Editing a nanobody against a bacterial galactosyldiacylglycerol synthase

A lone tryptophan sits on a helix of this target, amid a surface crowded with glutamate and aspartate. The target is a bacterial galactosyldiacylglycerol synthase, possibly just one domain of it, and the binder was a nanobody. All structures and binding outcomes here were computed, not measured.

Target sequence: MIALYDAASGAKVGRISEQQLAALLGWMEEESTEDREYYLTAEDCELMGEQGIDPTLIAVLREALKGREDMDLRYAQE

Starting nanobody: DVQLVESGGGLVQPGGSLRLSCAASESIVGRYRMAWYRQGPGEQRELVAVIYPMGYTYYADSVKGRFTISRDNAKNMVYLLMSNLRPEDTAVYYCNRRRSDPWGQGTQVTVSS

Predicted structure:
Amino acid sequence: MIALYDAASGAKVGRISEQQLAALLGWMEEESTEDREYYLTAEDCELMGEQGIDPTLIAVLREALKGREDMDLRYAQE
Amino acid sequence: DVQLVESGGGLVQPGGSLRLSCAASESIVGRYRMAWYRQGPGEQRELVAVIYPMGYTYYADSVKGRFTISRDNAKNMVYLLMSNLRPEDTAVYYCNRRRSDPWGQGTQVTVSS
């Protein structure tokens, strides 16, 4: 399992599978793992849904955003 | 800080075409998602199109089938080809990587008969 954190606050904001992490990273970055951070936006959640990305992953990301327009996620293996 | 400079806007007739350009000051175009936004008079800035590092693209419903985002990683450029332009496409157009990054001046597109 992969723990997700709000990079600014350090708070744990979710947990996802390794397959879900691969889907998230493959969505955004060719060089995505250098700093283990991911810039997440509200419209990314909308766009992922249209592409058929796992709705469970999208639900975790929406909850992590808490209505914000964007955030930096940090991820780590548990 | 990364500098992003938009260009290519202008006055066009309904049904016309324009190609916007976004020049980035650093090698970021192939590493991060890049997006075009627009802001019409008295409106909030809205997402128009996105291009992802792996080449996938996405478009706002209002521009699907009319606009095409593309990039040239070697030149560190992002483009927006706008076709079949409508008066409601009138706006200042911006490119950016992250909403928290500084915004450029944008490039004005005006669609009027």
């Amino acid at each position: 399992m992969i723990a997700l954190y709000d990079a600014a606050s350090g708070a744990k904001v979710g947990r996802i599978s390794e397959q879900q992490l691969a889907a998230l990273l493959g969505w955004m970055e060719e060089e995505s793992t250098e700093d283990r951070e991911y810039y997440l936006t509200a419209e990314d959640c909308e766009l992922m849904g249209e592409q058929g990305i796992d709705p469970t992953l999208i639900a975790v990301l929406r909850e992590a955003l808490k209505g914000r327009e964007d955030m930096d996620l940090r991820y780590a293996q548990e | 800080d990364v500098q992003l400079v938009e260009s290519g806007g202008g006055l066009v007739q309904p049904g016309g075409s324009l190609r916007l350009s976004c020049a980035a000051s650093e090698s970021i175009v192939g590493r991060y998602r890049m997006a075009w936004y627009r802001q019409g008079p008295g409106e909030q800035r809205e997402l128009v199109a996105v291009i992802y590092p792996m080449g996938y693209t996405y478009y706002a419903d209002s521009v699907k089938g009319r606009f095409t985002i593309s990039r040239d990683n070697a030149k560190n450029m992002v483009y927006l080809l706008m076709s079949n332009l409508r008066p409601e496409d009138t706006a200042v157009y911006y490119c950016n990587r992250r909403r928290s990054d500084p915004w450029g001046q944008g490039t004005q597109v005006t669609v009027s008969s």

Numbering runs sequentially along each chain, without an antibody scheme. The site included the target's helical W27, E43, D44 and L47, strand residues Y39 and D72, and loops bearing E29 to E31 and E69. Each trial was compared with the template, meaning the best design so far.

Trial 1 made G30S in CDR1, a change not predicted to alter affinity. The glycine had only grazed the target's E30, and serine found no lasting partner. The starting design remained the template.

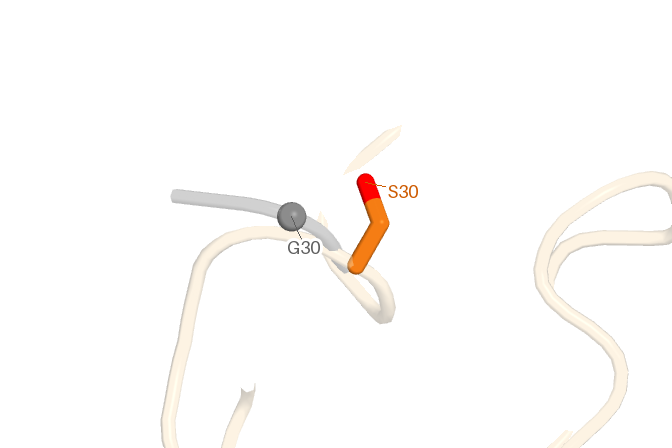
G30S, with no target residue close enough to draw; close-ups show old side chains in gray, new ones in orange and target residues in blue. Throughout, dashed lines are the polar contacts of just the one model drawn; a bond that most other predictions lack is treated as absent in the text.

Trial 2 tested R99L in CDR3, and the predicted outcome was a loss of affinity. Arginine had rested against the target's E69, with its backbone hydrogen-bonded to Y39. The variant could not be placed reliably, perhaps because a greasy side chain suited that acidic loop poorly.

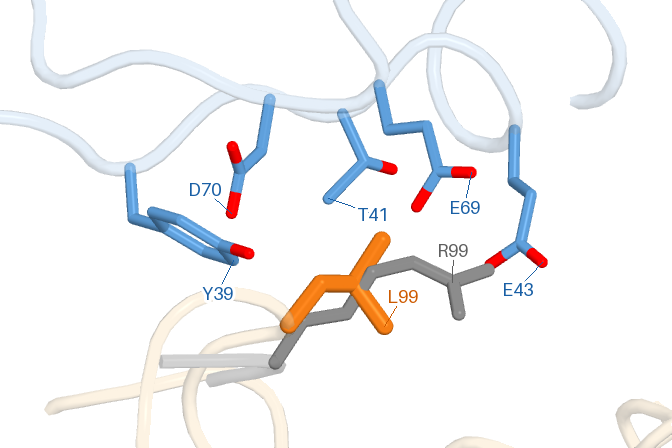
R99L beside target residues Y39, E69 and D70.

Trial 3 combined R31L and R33I in CDR1 with Y58R in CDR2, and binding probably deteriorated sharply. The two arginines had formed salt bridges with the target's E31 and E43, respectively, while the tyrosine lay against L47. No dependable binding position emerged, and no single edit could be blamed.

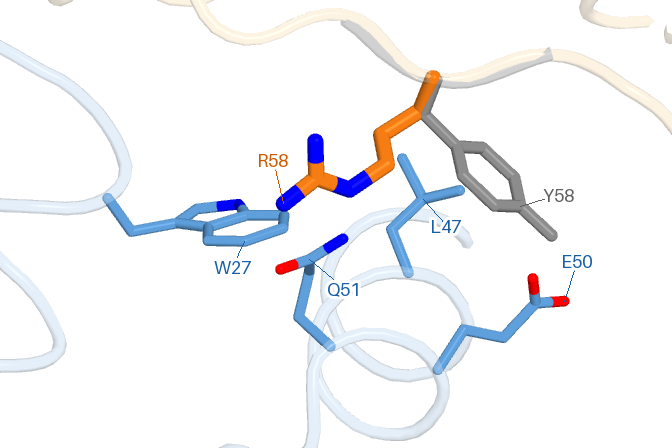
Y58R, laid onto the earlier pose, near target residues W27, L47 and E50.

In trial 4, the expected effect of R33F on affinity was strongly detrimental. Arginine had touched the target's M28 and paired with E43, whereas the variant had no convincing placement. Phenylalanine offers bulk without charge, so the lost ion pair was a plausible cause.

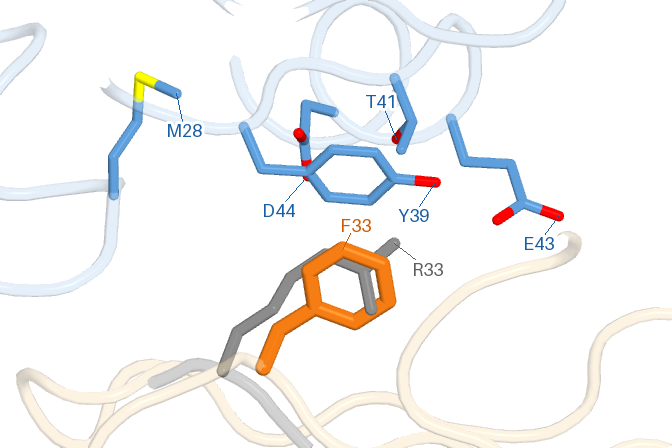
R33F among target residues M28, E43 and D44.

Trial 5 made Y52K in CDR2, which increased predicted affinity. Tyrosine had contacted the target's M28 and L47 and hydrogen-bonded to D44. Lysine lay against W27 and formed salt bridges with E31 and D44, while the binder's P53 gained contact with E31. A flexible cation apparently suited this acidic spot, and the variant became the template.

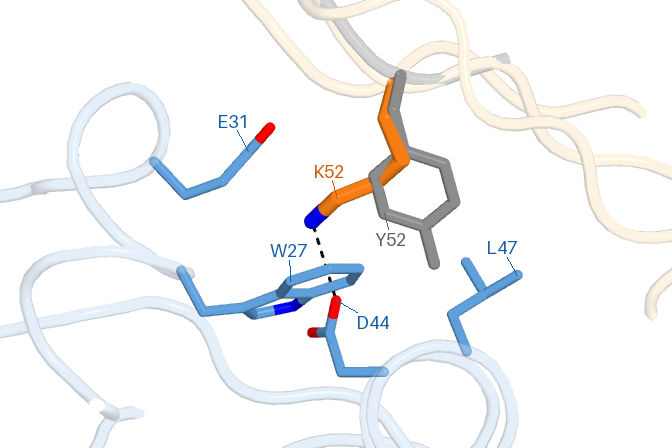
Y52K, with the old binder laid onto the new pose, among target residues W27, E31, D44 and L47.

Trial 6 tried Y56M in CDR2, with a predicted loss of affinity. Tyrosine had lain against the target's W27 and Q51, but methionine kept only Q51. The binder shifted, gaining contacts with E29 while its R33 lost the bridge to E43. The aromatic ring may have held the binder in register against the tryptophan.

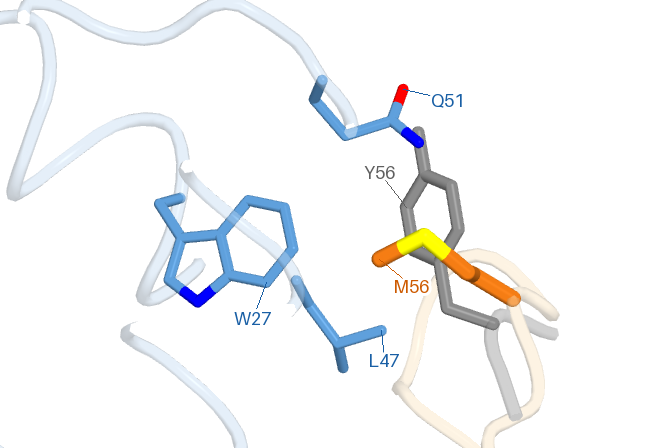
Y56M near target residues W27, L47 and Q51.

With R99G in trial 7, binding probably persisted unchanged, and the template stayed. By now the arginine bridged to the target's E69 and D70 and kept its backbone bond to Y39, while glycine held no stable contact. The contacts did not explain this tolerance. Leucine's earlier cost may have come from what it added, though the template differed then.

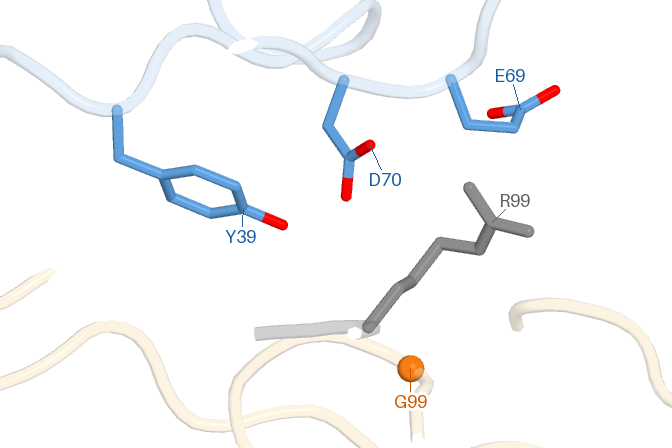
R99G near target residues Y39, E69 and D70.

Trial 8 joined R31N, R33W and R99Y, with a severely detrimental effect expected on affinity. The binder's R31 had only brushed the target's E30, but R33 engaged E31, Y39, T41 and E43, and R99 paired with E69 and D70. The variant lacked a credible pose. The damage echoed R33F, although the edits could not be separated.

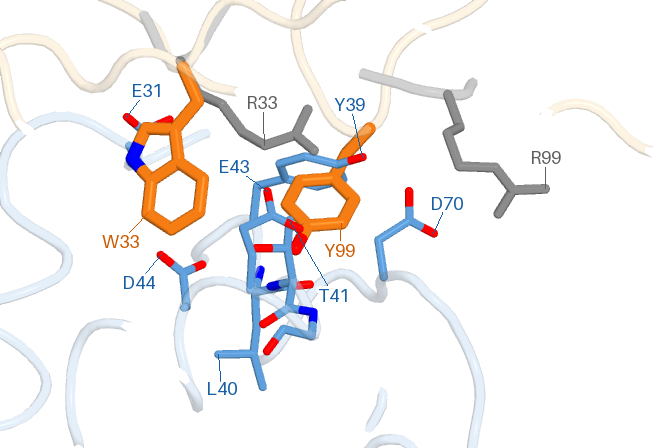
R99Y and R33W, laid onto the earlier pose, near target residues E31, Y39, E43 and D70.

In trial 9, R31D, Y58V and R98V together greatly decreased predicted affinity. Beyond R31's faint contact, the binder's Y58 had covered the target's E43, E46 and L47, and R98 in CDR3 had touched Y39 and bridged to D72. No reliable complex was modelled. Added negative charge, a missing ring and a broken ion pair could each have contributed.

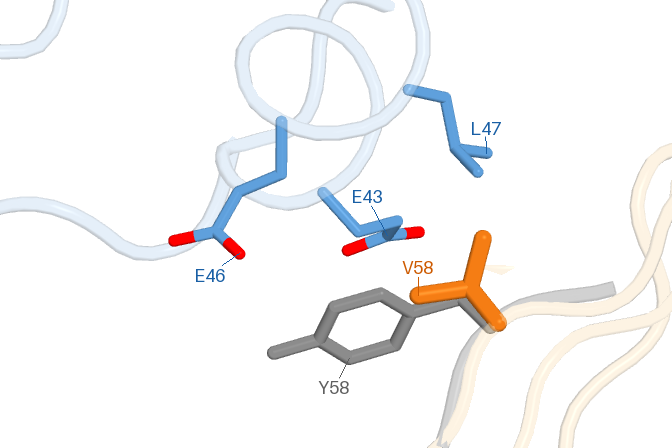
Y58V, laid onto the earlier pose, facing target residues E43, E46 and L47.

Trial 10 made R98I alone, and the prediction was a large loss of affinity. The variant's placement was uncertain. Arginine can lay its long chain against the target's Y39 while its charged tip meets D72, and short, neutral isoleucine presumably could not do both jobs.

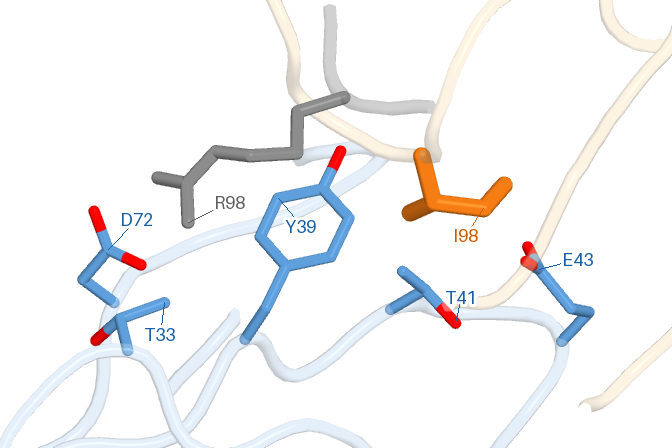
R98I, laid onto the earlier pose, near target residues Y39, T41 and D72.

For trial 11, carrying R33K, Y58F and the CDR3 edit R97S, binding probably weakened greatly, and no trustworthy pose appeared. The binder's R33 and Y58 had both met the target's E43, while R97 only skimmed Y39. Keeping a charge at 33 and a ring at 58 was not enough in this combination, but the responsible edit remained unknown.

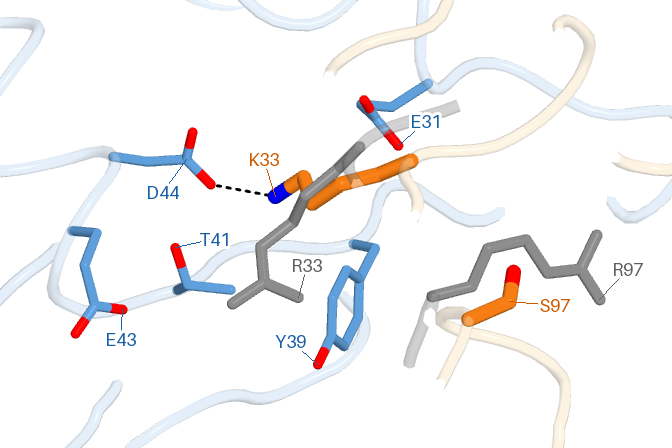
R33K and R97S with target residues E31, Y39 and E43.

In trial 12, K52R had no expected effect on affinity. Arginine kept the contact with the target's W27 and the bridge to D44, trading the E31 bridge for a hydrogen bond to W27's backbone. The binder's Y58 lost touch with E46. Either cation seemed to serve, and the template retained lysine.

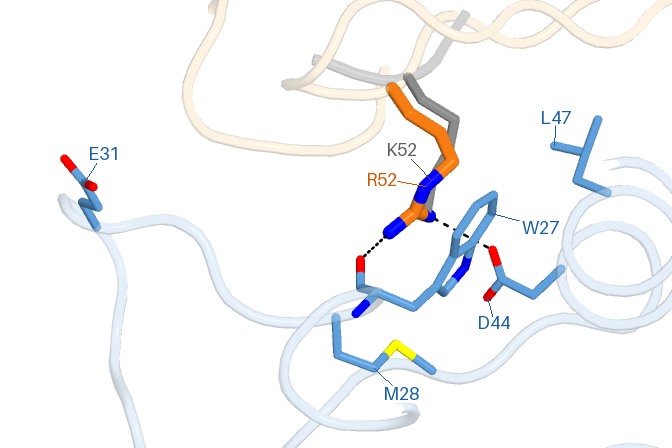
K52R among target residues W27, E31 and D44.

Trial 13 introduced R97V, which raised predicted affinity. Both side chains hardly reached the target's Y39, and the binder's K52 and P53 actually lost their contacts with E31, so the interface offered no explanation. Valine favors strand conformations and might have steadied the base of CDR3. This variant became the template.

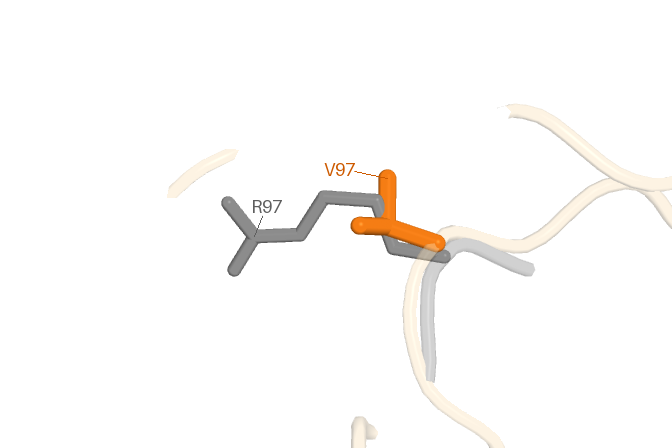
R97V, with no target residue near enough to draw.

Trial 14 tested Y32G in CDR1, and a loss of affinity was predicted. Tyrosine had pressed against the target's E31 and hydrogen-bonded to S32, whereas glycine only brushed E30 and E31. The binder's R33 and K52 gained bonds to E31, but M54 let go of E29. Removing the ring probably sacrificed packing and may have loosened the loop.

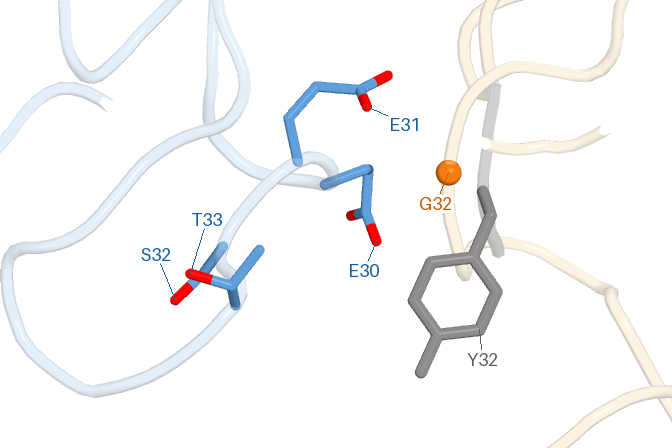
Y32G beside target residues E30, E31 and S32.

With P53I in CDR2, in trial 15, binding probably deteriorated sharply. Proline had scarcely touched the target's E29, and isoleucine formed a backbone hydrogen bond with it. However, the binder shifted, its R33 losing T41 and the E43 bridge and its V50 leaving E43. The branched side chain may have been too bulky here.

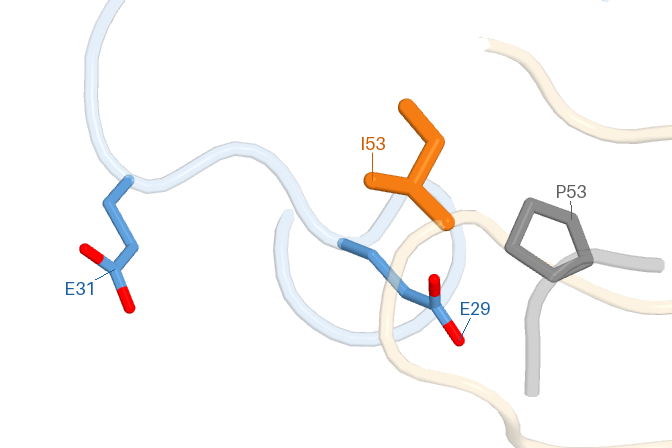
P53I near target residues E29 and E31.

Trial 16 combined P53A and M54K in CDR2 with S100N in CDR3, and the expected effect on affinity was beneficial. Alanine nestled against the target's E29 and bonded to it through the backbone. Lysine exchanged methionine's contact with E29 for a hydrogen bond to the backbone of G26. Asparagine grazed D70, where serine had no steady partner, and the binder's K52 gained contact with L47. Alanine may have allowed isoleucine's bond without its bulk, but the credit belonged to the set, which was kept.

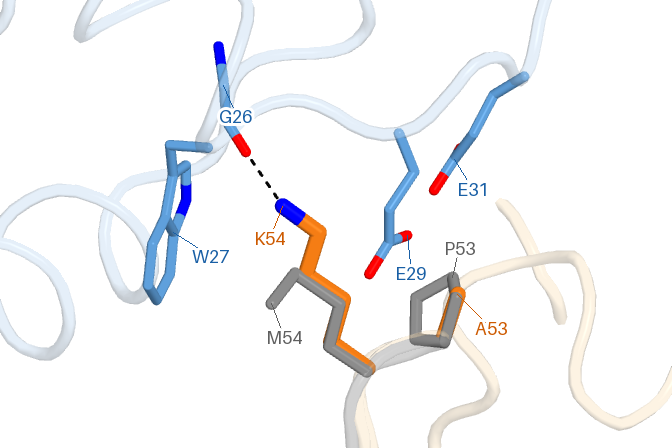
M54K and P53A near target residues G26, W27 and E29.

That variant was the best overall, carrying Y52K, P53A, M54K, R97V and S100N. Its predicted binding was far better than the starting design's, although the modelled interface was only moderately certain.

Final nanobody: DVQLVESGGGLVQPGGSLRLSCAASESIVGRYRMAWYRQGPGEQRELVAVIKAKGYTYYADSVKGRFTISRDNAKNMVYLLMSNLRPEDTAVYYCNVRRNDPWGQGTQVTVSS

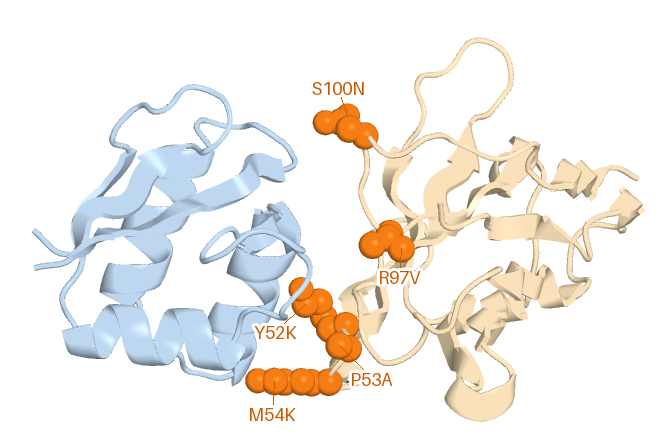
The final complex, with the target pale blue, the binder pale orange and the side chains that differ from the start as orange spheres.

The predictions favored a binder that met this target's acids with well-placed cations: R33 toward E43, R98 toward D72, and lysine or arginine at 52 toward D44. Charge was not needed everywhere, since 97 preferred valine and 99 tolerated glycine, though leucine there fared worse. Tyrosines supplied packing, with the binder's Y56 on the target's W27 and Y32 on E31. The binder's Y58 covered E43, E46 and L47, but was never changed alone. A small residue at 53 and lysine at 54 were favored only as part of a set. The predictions argued against hydrophobic replacements at 33 or 98, branched bulk at 53, and removing the rings at 32 or 56, and they disfavored both shifted poses that pulled the binder's R33 off the target's E43.